The starting design was a 117-residue nanobody that sat uncertainly on its target, an ORF6C domain-containing protein from Bacillaceae: the model could not settle on how the two fitted together. Every structure and binding outcome here was a computer prediction, with designs compared by a model's rating of the interface and nothing measured in a lab.

The target: MSMMLSKGEQTRLRIGVSRRVFQFTKDKKEAARLFENLFHDIKEHFGVTSYKEVDRRYLLSAIRFIENWVPKKAS

The starting nanobody: EVQLVESGGGLVQPGGSLTLSCAASGFTFSSYRMAWYRQAPGKKRELVAFIRTDGSTSYMDSVKGRFTISRDNAKNSVYLQMNSLRAEDTAVYYCAATPEDSLQKSWGQGTLVTVSS

Here is the predicted structure of the unmutated complex.
Amino acid sequence: MSMMLSKGEQTRLRIGVSRRVFQFTKDKKEAARLFENLFHDIKEHFGVTSYKEVDRRYLLSAIRFIENWVPKKAS
Amino acid sequence: EVQLVESGGGLVQPGGSLTLSCAASGFTFSSYRMAWYRQAPGKKRELVAFIRTDGSTSYMDSVKGRFTISRDNAKNSVYLQMNSLRAEDTAVYYCAATPEDSLQKSWGQGTLVTVSS
Repeated sequence: MSMMLSKGEQTRLRIGVSRRVFQFTKDKKEAARLFENLFHDIKEHFGVTSYKEVDRRYLLSAIRFIENWVPKKAS
Repeated sequence: EVQLVESGGGLVQPGGSLTLSCAASGFTFSSYRMAWYRQAPGKKRELVAFIRTDGSTSYMDSVKGRFTISRDNAKNSVYLQMNSLRAEDTAVYYCAATPEDSLQKSWGQGTLVTVSS
């Protein structure tokens, strides 16, 4: 049975994304690019169209994915 | 053994419509989440839409209102109706199947959709 994330759990992921991106840059335009890339990588890895759709069973995995994420250079 | 065969790709003009089909075998179709992904040349593969075992659906933002995913458990098939096609929809489209309790995906071979004047 699929378990949806609570609003608090969704917020935890969003905050985690923000904290991770800002570990790599203080520049607003570069941060926007990294946000786009990190959210894309979450969606691809977990097979969802929004990070809010990650099954609760994978919440810890999603947190660790974000914490271990490394940006790729712009092409 | 999971087998997925896509069909329905082709050349279509901007604003046109196309229906993709994916025929599945080798597993209990009704217990799998089904999805369409796409990959354009030089770009990362992206999830376009998925449909859960209970029939609920989700779409990437750029295709909402234009694309519809559906499934027919009696025919072991999943479909993607694509309307109002744009050049940026040009890609190889892949059918994917995932057991409801797993992240591991099985993939089809892909079908090419080209949207061009």

Residues were numbered sequentially along each chain, without any antibody numbering scheme. Each mutant was built on and compared with the baseline, meaning the best design up to that point.

The first swap was Lys105Arg, in the nanobody's third binding loop, CDR3. Without a reliable starting pose, the lysine had no identifiable partners. The swap was predicted to improve binding, and the mutant became the baseline. Arg105 hydrogen-bonded to the backbone of the target's Glu44 and His45, near the end of a helix. Arginine's broad guanidinium group can donate hydrogen bonds in several directions, which probably suited neighboring carbonyls better than lysine's single amine.

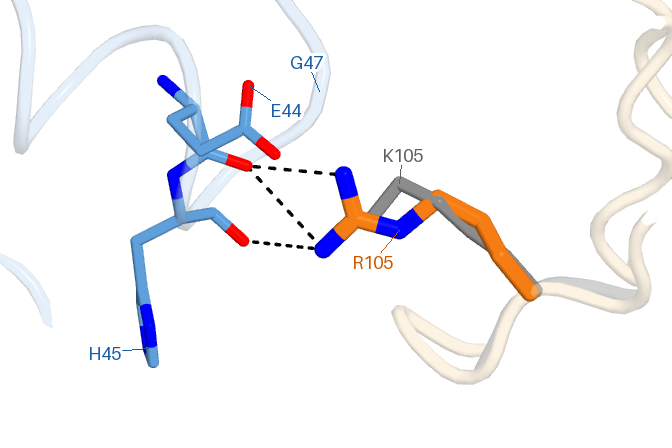
Lys105Arg beside target Glu44, His45 and Gly47, with the old side chain in gray, the new one in orange and target residues in blue. Throughout, dashed lines are the polar contacts of just the one model drawn; the discussion ignores those that don't recur across predictions.

Tyr59Phe/Asp101Glu/Leu103Phe spanned CDR2 and CDR3. Tyr59 had grazed the target's Thr49, Asp101 had made a backbone hydrogen bond to target Tyr58, and Leu103 had rested against target Phe46 and Tyr58. This mutant was inferior by the score. It had no dependable pose, so contacts could not show which of these conservative swaps was responsible.

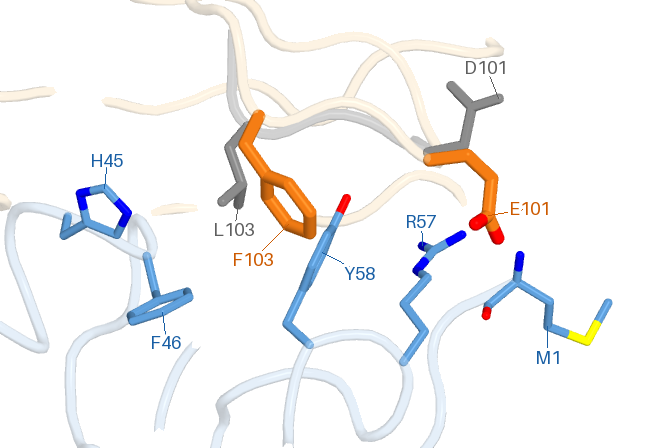
Leu103Phe and Asp101Glu laid onto the baseline pose, near target His45, Phe46, Arg57 and Tyr58.

Arg52Asn/Tyr59Asn/Leu103Asn put asparagine at two of the same positions and at CDR2's Arg52, which had lightly touched target Ser2 and Glu53. The combination was predicted to be very harmful, and the model could no longer place the nanobody reliably. A small polar amide was plausibly a poor substitute for leucine against two aromatic rings, though the other swaps could have contributed.

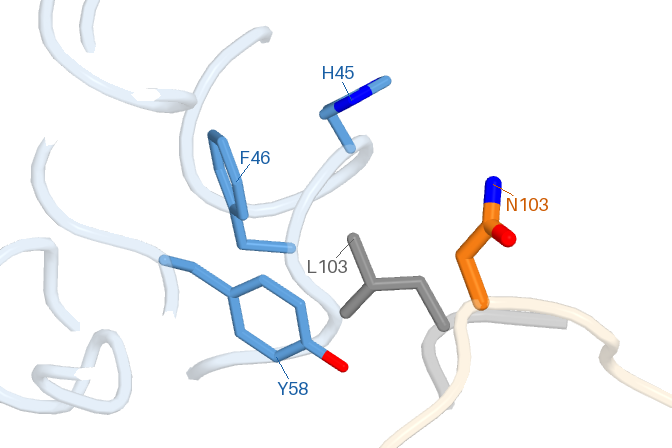
Leu103Asn overlaid on the baseline pose, with target His45, Phe46 and Tyr58.

Next came Phe50Leu/Ser58Thr/Leu103Phe. In CDR2, Phe50 had lain against target Val48, Thr49 and Glu53, and Ser58 had hydrogen-bonded to that same glutamate, while Leu103 met the target's aromatic pair. By the model, this mutant was far less likely to bind. No clear pose emerged. Losing the flat ring at position 50 may have mattered, but that swap was not tested alone.

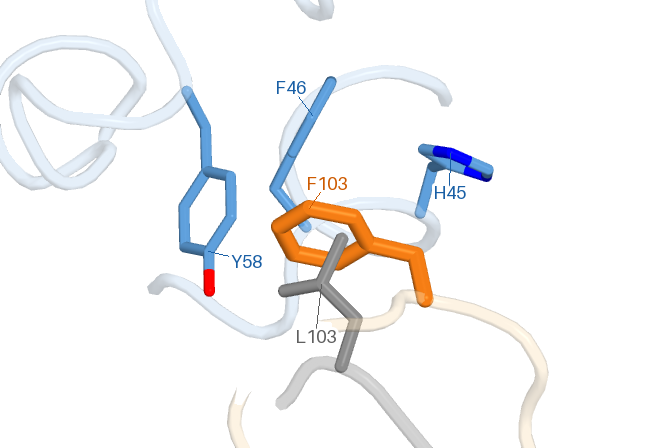
Leu103Phe with target His45, Phe46 and Tyr58.

Tyr59His/Glu100Phe/Asp101Gln replaced the tyrosine beside target Thr49 and two CDR3 acids, which had formed backbone hydrogen bonds with target Arg57 and Tyr58, respectively. It was predicted to impair binding severely, and its placement was uncertain. One possible reason was the removal of negative charge beside the target's arginine.

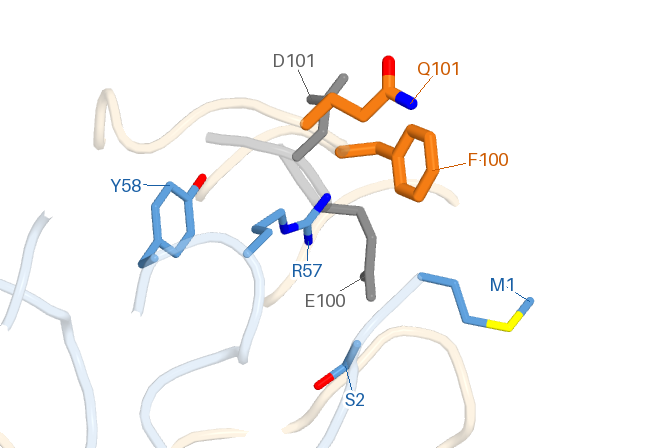
Asp101Gln and Glu100Phe laid onto the baseline pose, near target Met1, Ser2, Arg57 and Tyr58.

Leu103Phe was then tried alone, replacing the leucine that leaned on target Phe46 and Tyr58. The swap was predicted to be harmful. Phenylalanine touched the same residues, so the contacts did not explain why this baseline favored leucine.

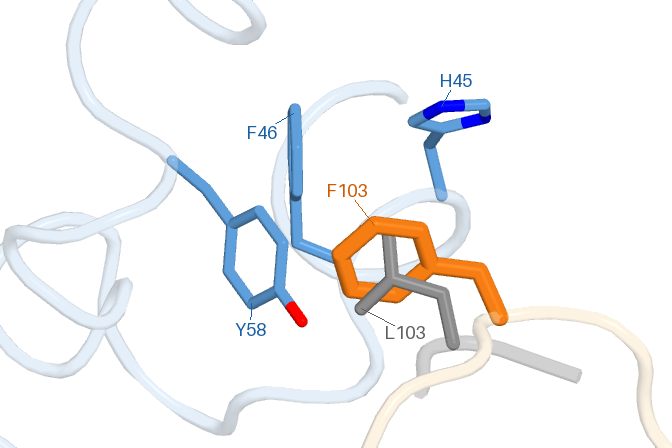
The single swap Leu103Phe beside target His45, Phe46 and Tyr58.

In Asp54Ser/Tyr59Phe/Thr98Phe, neither CDR2's Asp54 nor CDR3's Thr98 had held a lasting contact, and Tyr59 had only brushed target Thr49. Superior by the score, this mutant became the baseline. Phe59 made a backbone hydrogen bond to target Thr49, Phe98 settled against target Gly47, and the nanobody's Tyr37 now met target Glu44. Glycine leaves the backbone accessible to a flat ring, but no single swap could be credited.

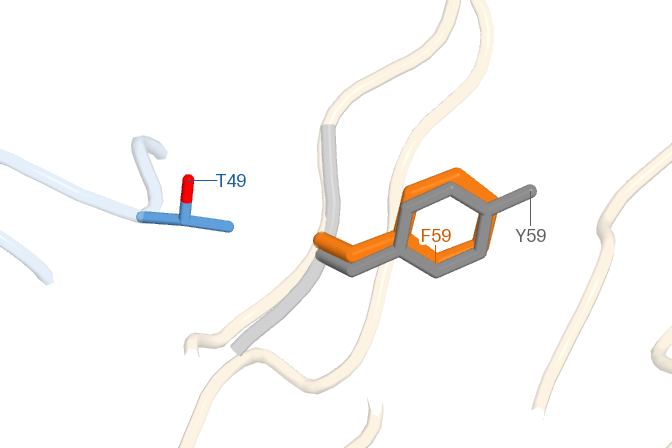
Tyr59Phe next to target Thr49.

Arg33Tyr changed a CDR1 residue that had hydrogen-bonded to the backbone of target Gly47. The model rated the mutant far less likely to bind and found no convincing pose for it. Tyrosine's rigid ring probably could not reproduce arginine's reach and hydrogen bonding toward that loop.

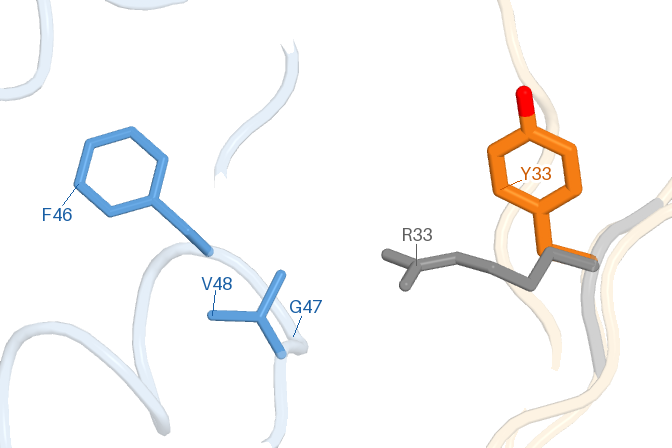
Arg33Tyr overlaid on the baseline pose, with target Phe46, Gly47 and Val48.

Leu103Phe returned on the updated baseline, where leucine still contacted target Phe46 and Tyr58. It was predicted to impair binding. The ring kept both partners, while the nanobody's Arg52 gained a hydrogen bond to target Ser2 and its Tyr37 lost contact with target Glu44. In this setting, the larger side chain may have shifted how the nanobody sat.

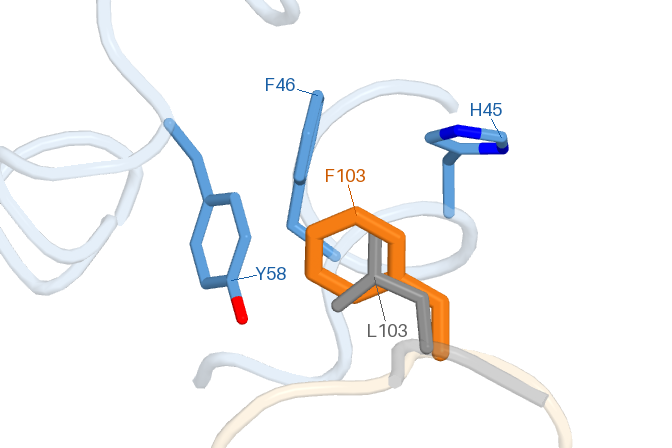
Leu103Phe among target His45, Phe46 and Tyr58.

Ser31Asp added a charge at a CDR1 position with no consistent target partner. It was predicted to be harmless but offered no gain, so the baseline stayed. The aspartate found no partner either, which probably explained the indifference.

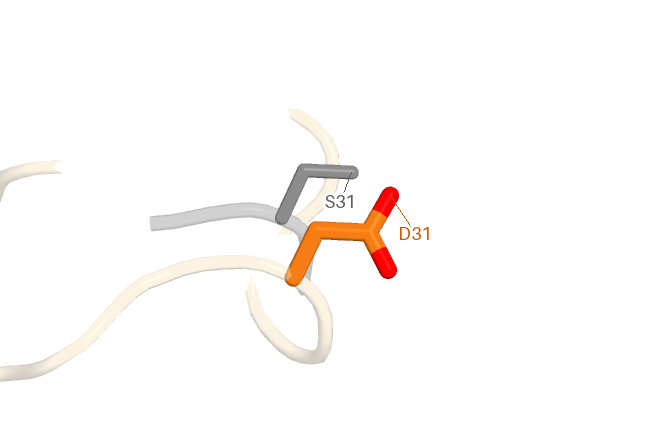
Ser31Asp, with no target residue close enough to draw.

Phe98Ser removed the ring lying against target Gly47. By the score, the mutant was about level with the baseline, which was retained. Ser98 made no stable contact, and the nanobody's Tyr37 came away from target Glu44, suggesting that neither lost contact had contributed much.

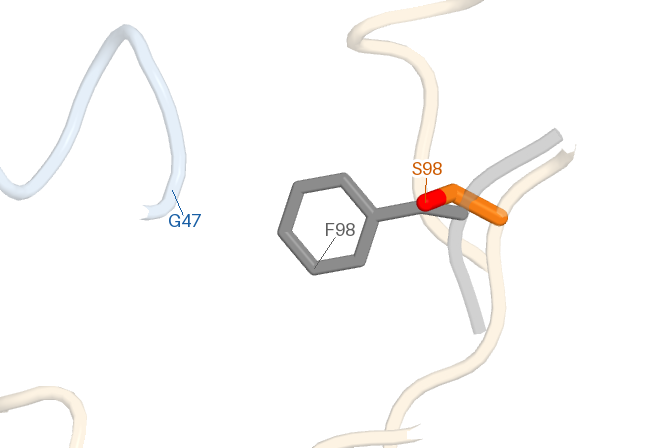
Phe98Ser near target Gly47.

Ser31Asp/Asp101Glu/Leu103Phe altered the unengaged serine, an aspartate that now only skimmed target Arg57 and Tyr58, and the leucine on target Phe46 and Tyr58. The result was inferior by the score. Yet Glu101 formed a salt bridge with target Arg57 and a backbone hydrogen bond to target Tyr58, and Phe103 added target His45 to its partners, while Asp31 stayed free. These richer contacts did not account for the decline.

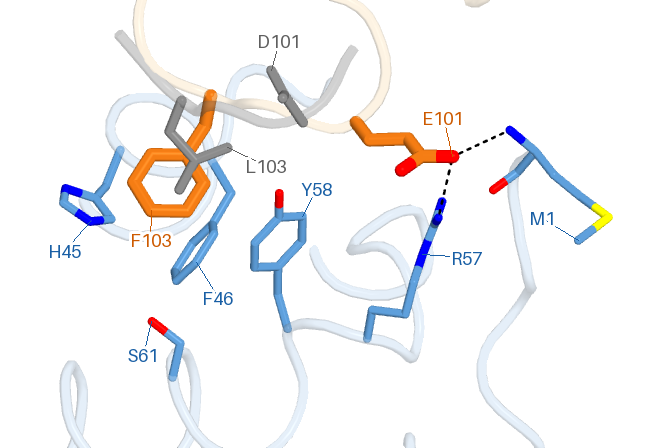
Leu103Phe and Asp101Glu with target His45, Phe46, Arg57, Tyr58 and Ser61.

Arg52Lys kept the positive charge of a residue that had been in faint contact with target Ser2. By the model, it made the nanobody less likely to bind. Lys52 hydrogen-bonded to that serine, and the nanobody's Tyr37 and Ser58 gained hydrogen bonds to the target's Glu44 backbone and Thr49. Framework Lys44 traded a hydrogen bond with target Asn37 for a salt bridge with target Asp41. Again, the contacts gave no clear reason for the outcome.

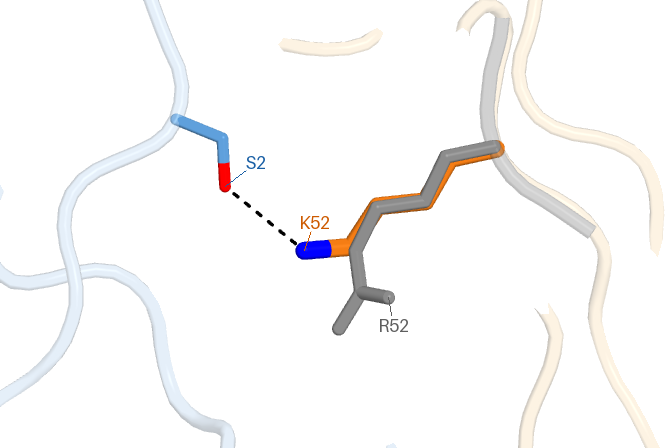
Arg52Lys beside target Ser2.

Before Ser58Gly/Phe59Tyr/Leu103Met, Ser58 had hydrogen-bonded to target Glu53, Phe59 had its backbone bond to target Thr49, and Leu103 lay on the aromatic pair. Predicted binding was essentially unchanged, and the swaps were not kept. Gly58 and Tyr59 only grazed target Thr49, while Met103 preserved leucine's contacts, as a flexible hydrophobic residue might. Arg105 lost its bond to target His45, but new polar contacts from the nanobody's Tyr37, Lys44 and Arg52 may have compensated.

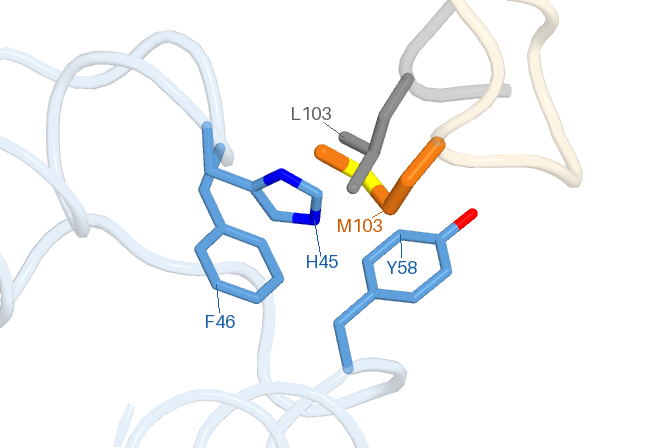
Leu103Met with target His45, Phe46 and Tyr58.

Arg33His/Arg52Gln/Arg105Gly replaced three arginines. Arg33 had bonded to the target backbone at Gly47, Arg105 had done so at Glu44 and His45, and Arg52 had brushed target Ser2. Together the swaps were predicted to be strongly harmful, leaving no trustworthy pose. Losing both sets of backbone bonds was a likely cause, consistent with the earlier single swaps at 33 and 105.

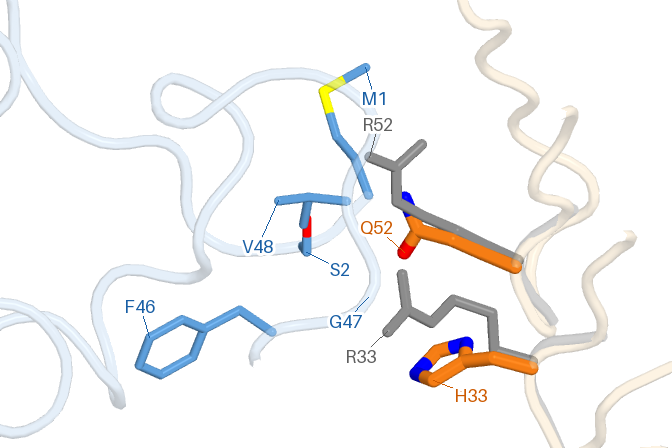
Arg33His and Arg52Gln laid onto the baseline pose, near target Ser2, Phe46, Gly47 and Val48.

Pro99Glu/Asp101Glu/Leu103Phe lay entirely within CDR3. Pro99 had lacked a regular partner, Asp101 had skimmed target Arg57 and Tyr58, and Leu103 had rested on target Phe46 and Tyr58. The trio was predicted to be helpful and entered the baseline. Glu99 made no lasting contact, Glu101 grazed target Tyr58, and Phe103 kept the aromatic pair. Elsewhere, Glu100 gained a salt bridge with target Arg57, Arg52 bonded to the backbone of target Glu53, and Ser58 bonded to target Thr49, while the nanobody's Tyr37 and Lys44 lost contacts. Because the other two swaps had fared poorly in earlier combinations, removing the rigid proline may have let the loop accommodate them, although Pro99Glu was never tested alone.

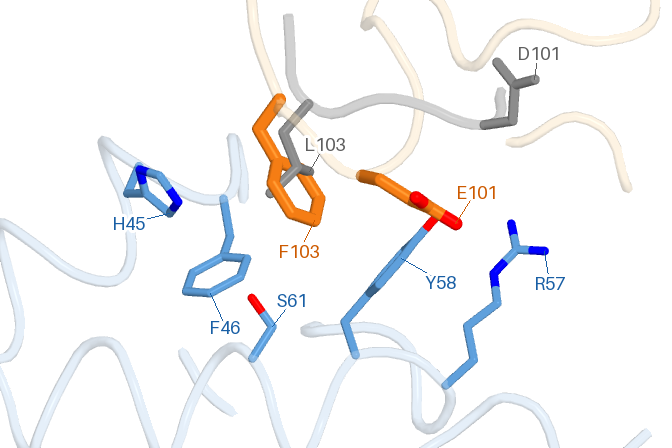
Leu103Phe and Asp101Glu beside target His45, Phe46, Arg57, Tyr58 and Ser61.

Tyr32His changed a CDR1 residue with no persistent hold on the target. The mutant was more likely to bind, by the model, and became the baseline. His32 had no steady partner either, though Glu101 gained a backbone hydrogen bond to target Tyr58. The effect was presumably indirect, perhaps through loop shape.

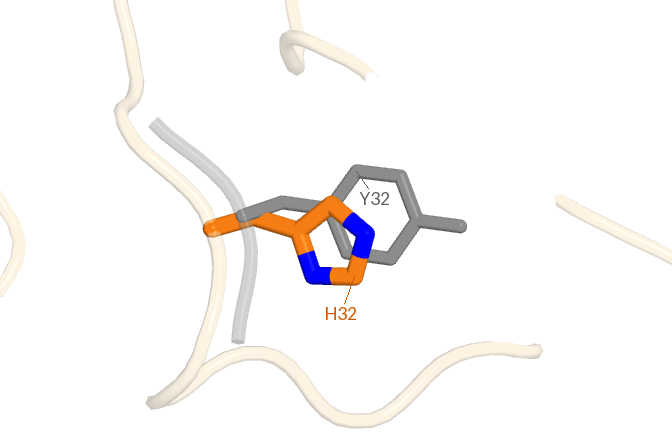
Tyr32His, with no target residue near enough to show.

Phe103Leu restored the original leucine where the ring now touched target His45, Phe46 and Tyr58. The reversal was predicted to impair binding. Leucine did not reach target His45, and the recently gained bonds from the nanobody's Arg52, Ser58 and Glu100 disappeared as its Tyr37 and Lys44 regained contacts. The preference at 103 had flipped, apparently because the ring suited the remodeled loops better than the earlier ones.

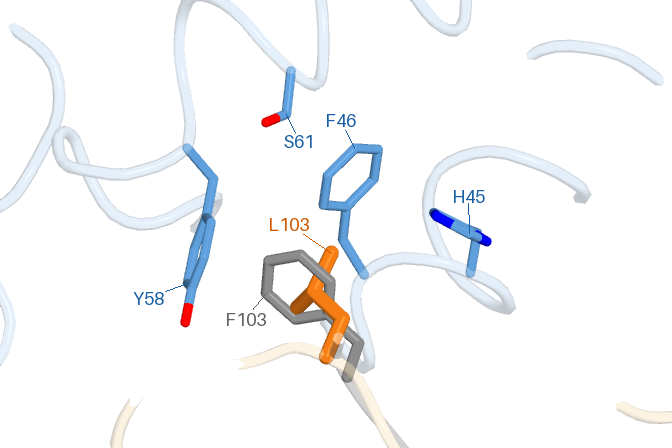
Phe103Leu with target His45, Phe46, Tyr58 and Ser61.

Phe50Tyr/Glu100Ile/Arg105Thr changed the ring against target Val48 and Glu53, the glutamate bonded to target Arg57 and Tyr58, and the arginine on the backbone of target Glu44 and His45. This mutant was far inferior by the score and could not be placed with confidence. Isoleucine cannot form a salt bridge and threonine lacks arginine's reach, so either could have contributed, as could the added hydroxyl at 50.

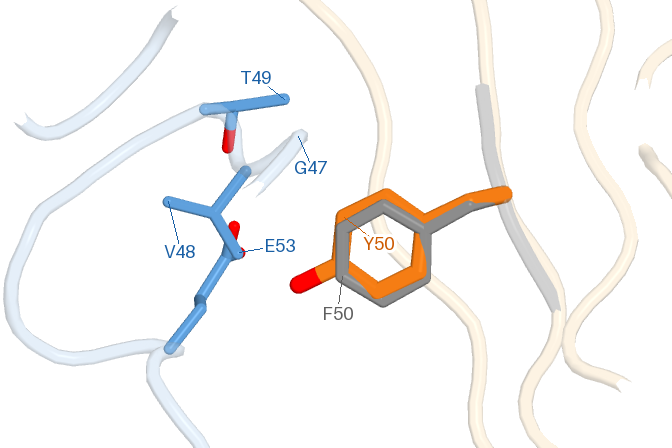
Phe50Tyr overlaid on the baseline pose, with target Gly47, Val48, Thr49 and Glu53.

The best design overall was the baseline established by Tyr32His, carrying Tyr32His/Asp54Ser/Tyr59Phe/Thr98Phe/Pro99Glu/Asp101Glu/Leu103Phe/Lys105Arg. By the model, it was far more likely to bind than the starting nanobody, although its predicted interface was only moderately confident.

Its sequence: EVQLVESGGGLVQPGGSLTLSCAASGFTFSSHRMAWYRQAPGKKRELVAFIRTSGSTSFMDSVKGRFTISRDNAKNSVYLQMNSLRAEDTAVYYCAAFEEESFQRSWGQGTLVTVSS

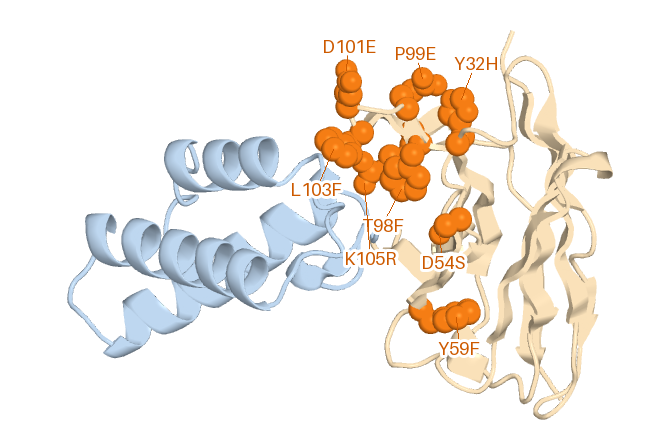
The whole final complex, with the target in pale blue, the nanobody in pale orange and side chains that differ from the start as orange spheres.

The predictions favored a binder that gripped the target's exposed backbone from Glu44 to Gly47 with long hydrogen-bond donors. Arginines at nanobody positions 33 and 105 filled that role, and each was supported by a single swap. Alongside them, the nanobody's hydrophobic Leu47 and Phe50 covered the target loop from Gly47 to Thr49, while its Arg52 and Ser58 hydrogen-bonded to target Glu53. Arginine was preferred to lysine at 52.

The target's Phe46 and Tyr58 called for a hydrophobic side chain at nanobody position 103: leucine, or perhaps methionine, in the earlier loop, and phenylalanine once glutamates occupied 99 and 101. An acidic Glu100 complemented target Arg57, with Glu101 lying against target Tyr58. Histidine was favored at nanobody position 32 despite having no steady contact, while positions 31 and 98 tolerated the single swaps tried.

The changes to avoid, by these predictions, were replacing the backbone-binding arginines and, on the weaker evidence of combined swaps, altering Phe50, making position 103 polar or stripping the acids from CDR3. Extra contacts alone did not guarantee better predicted binding, and a side chain rejected in one loop could be preferred once its neighbors had changed.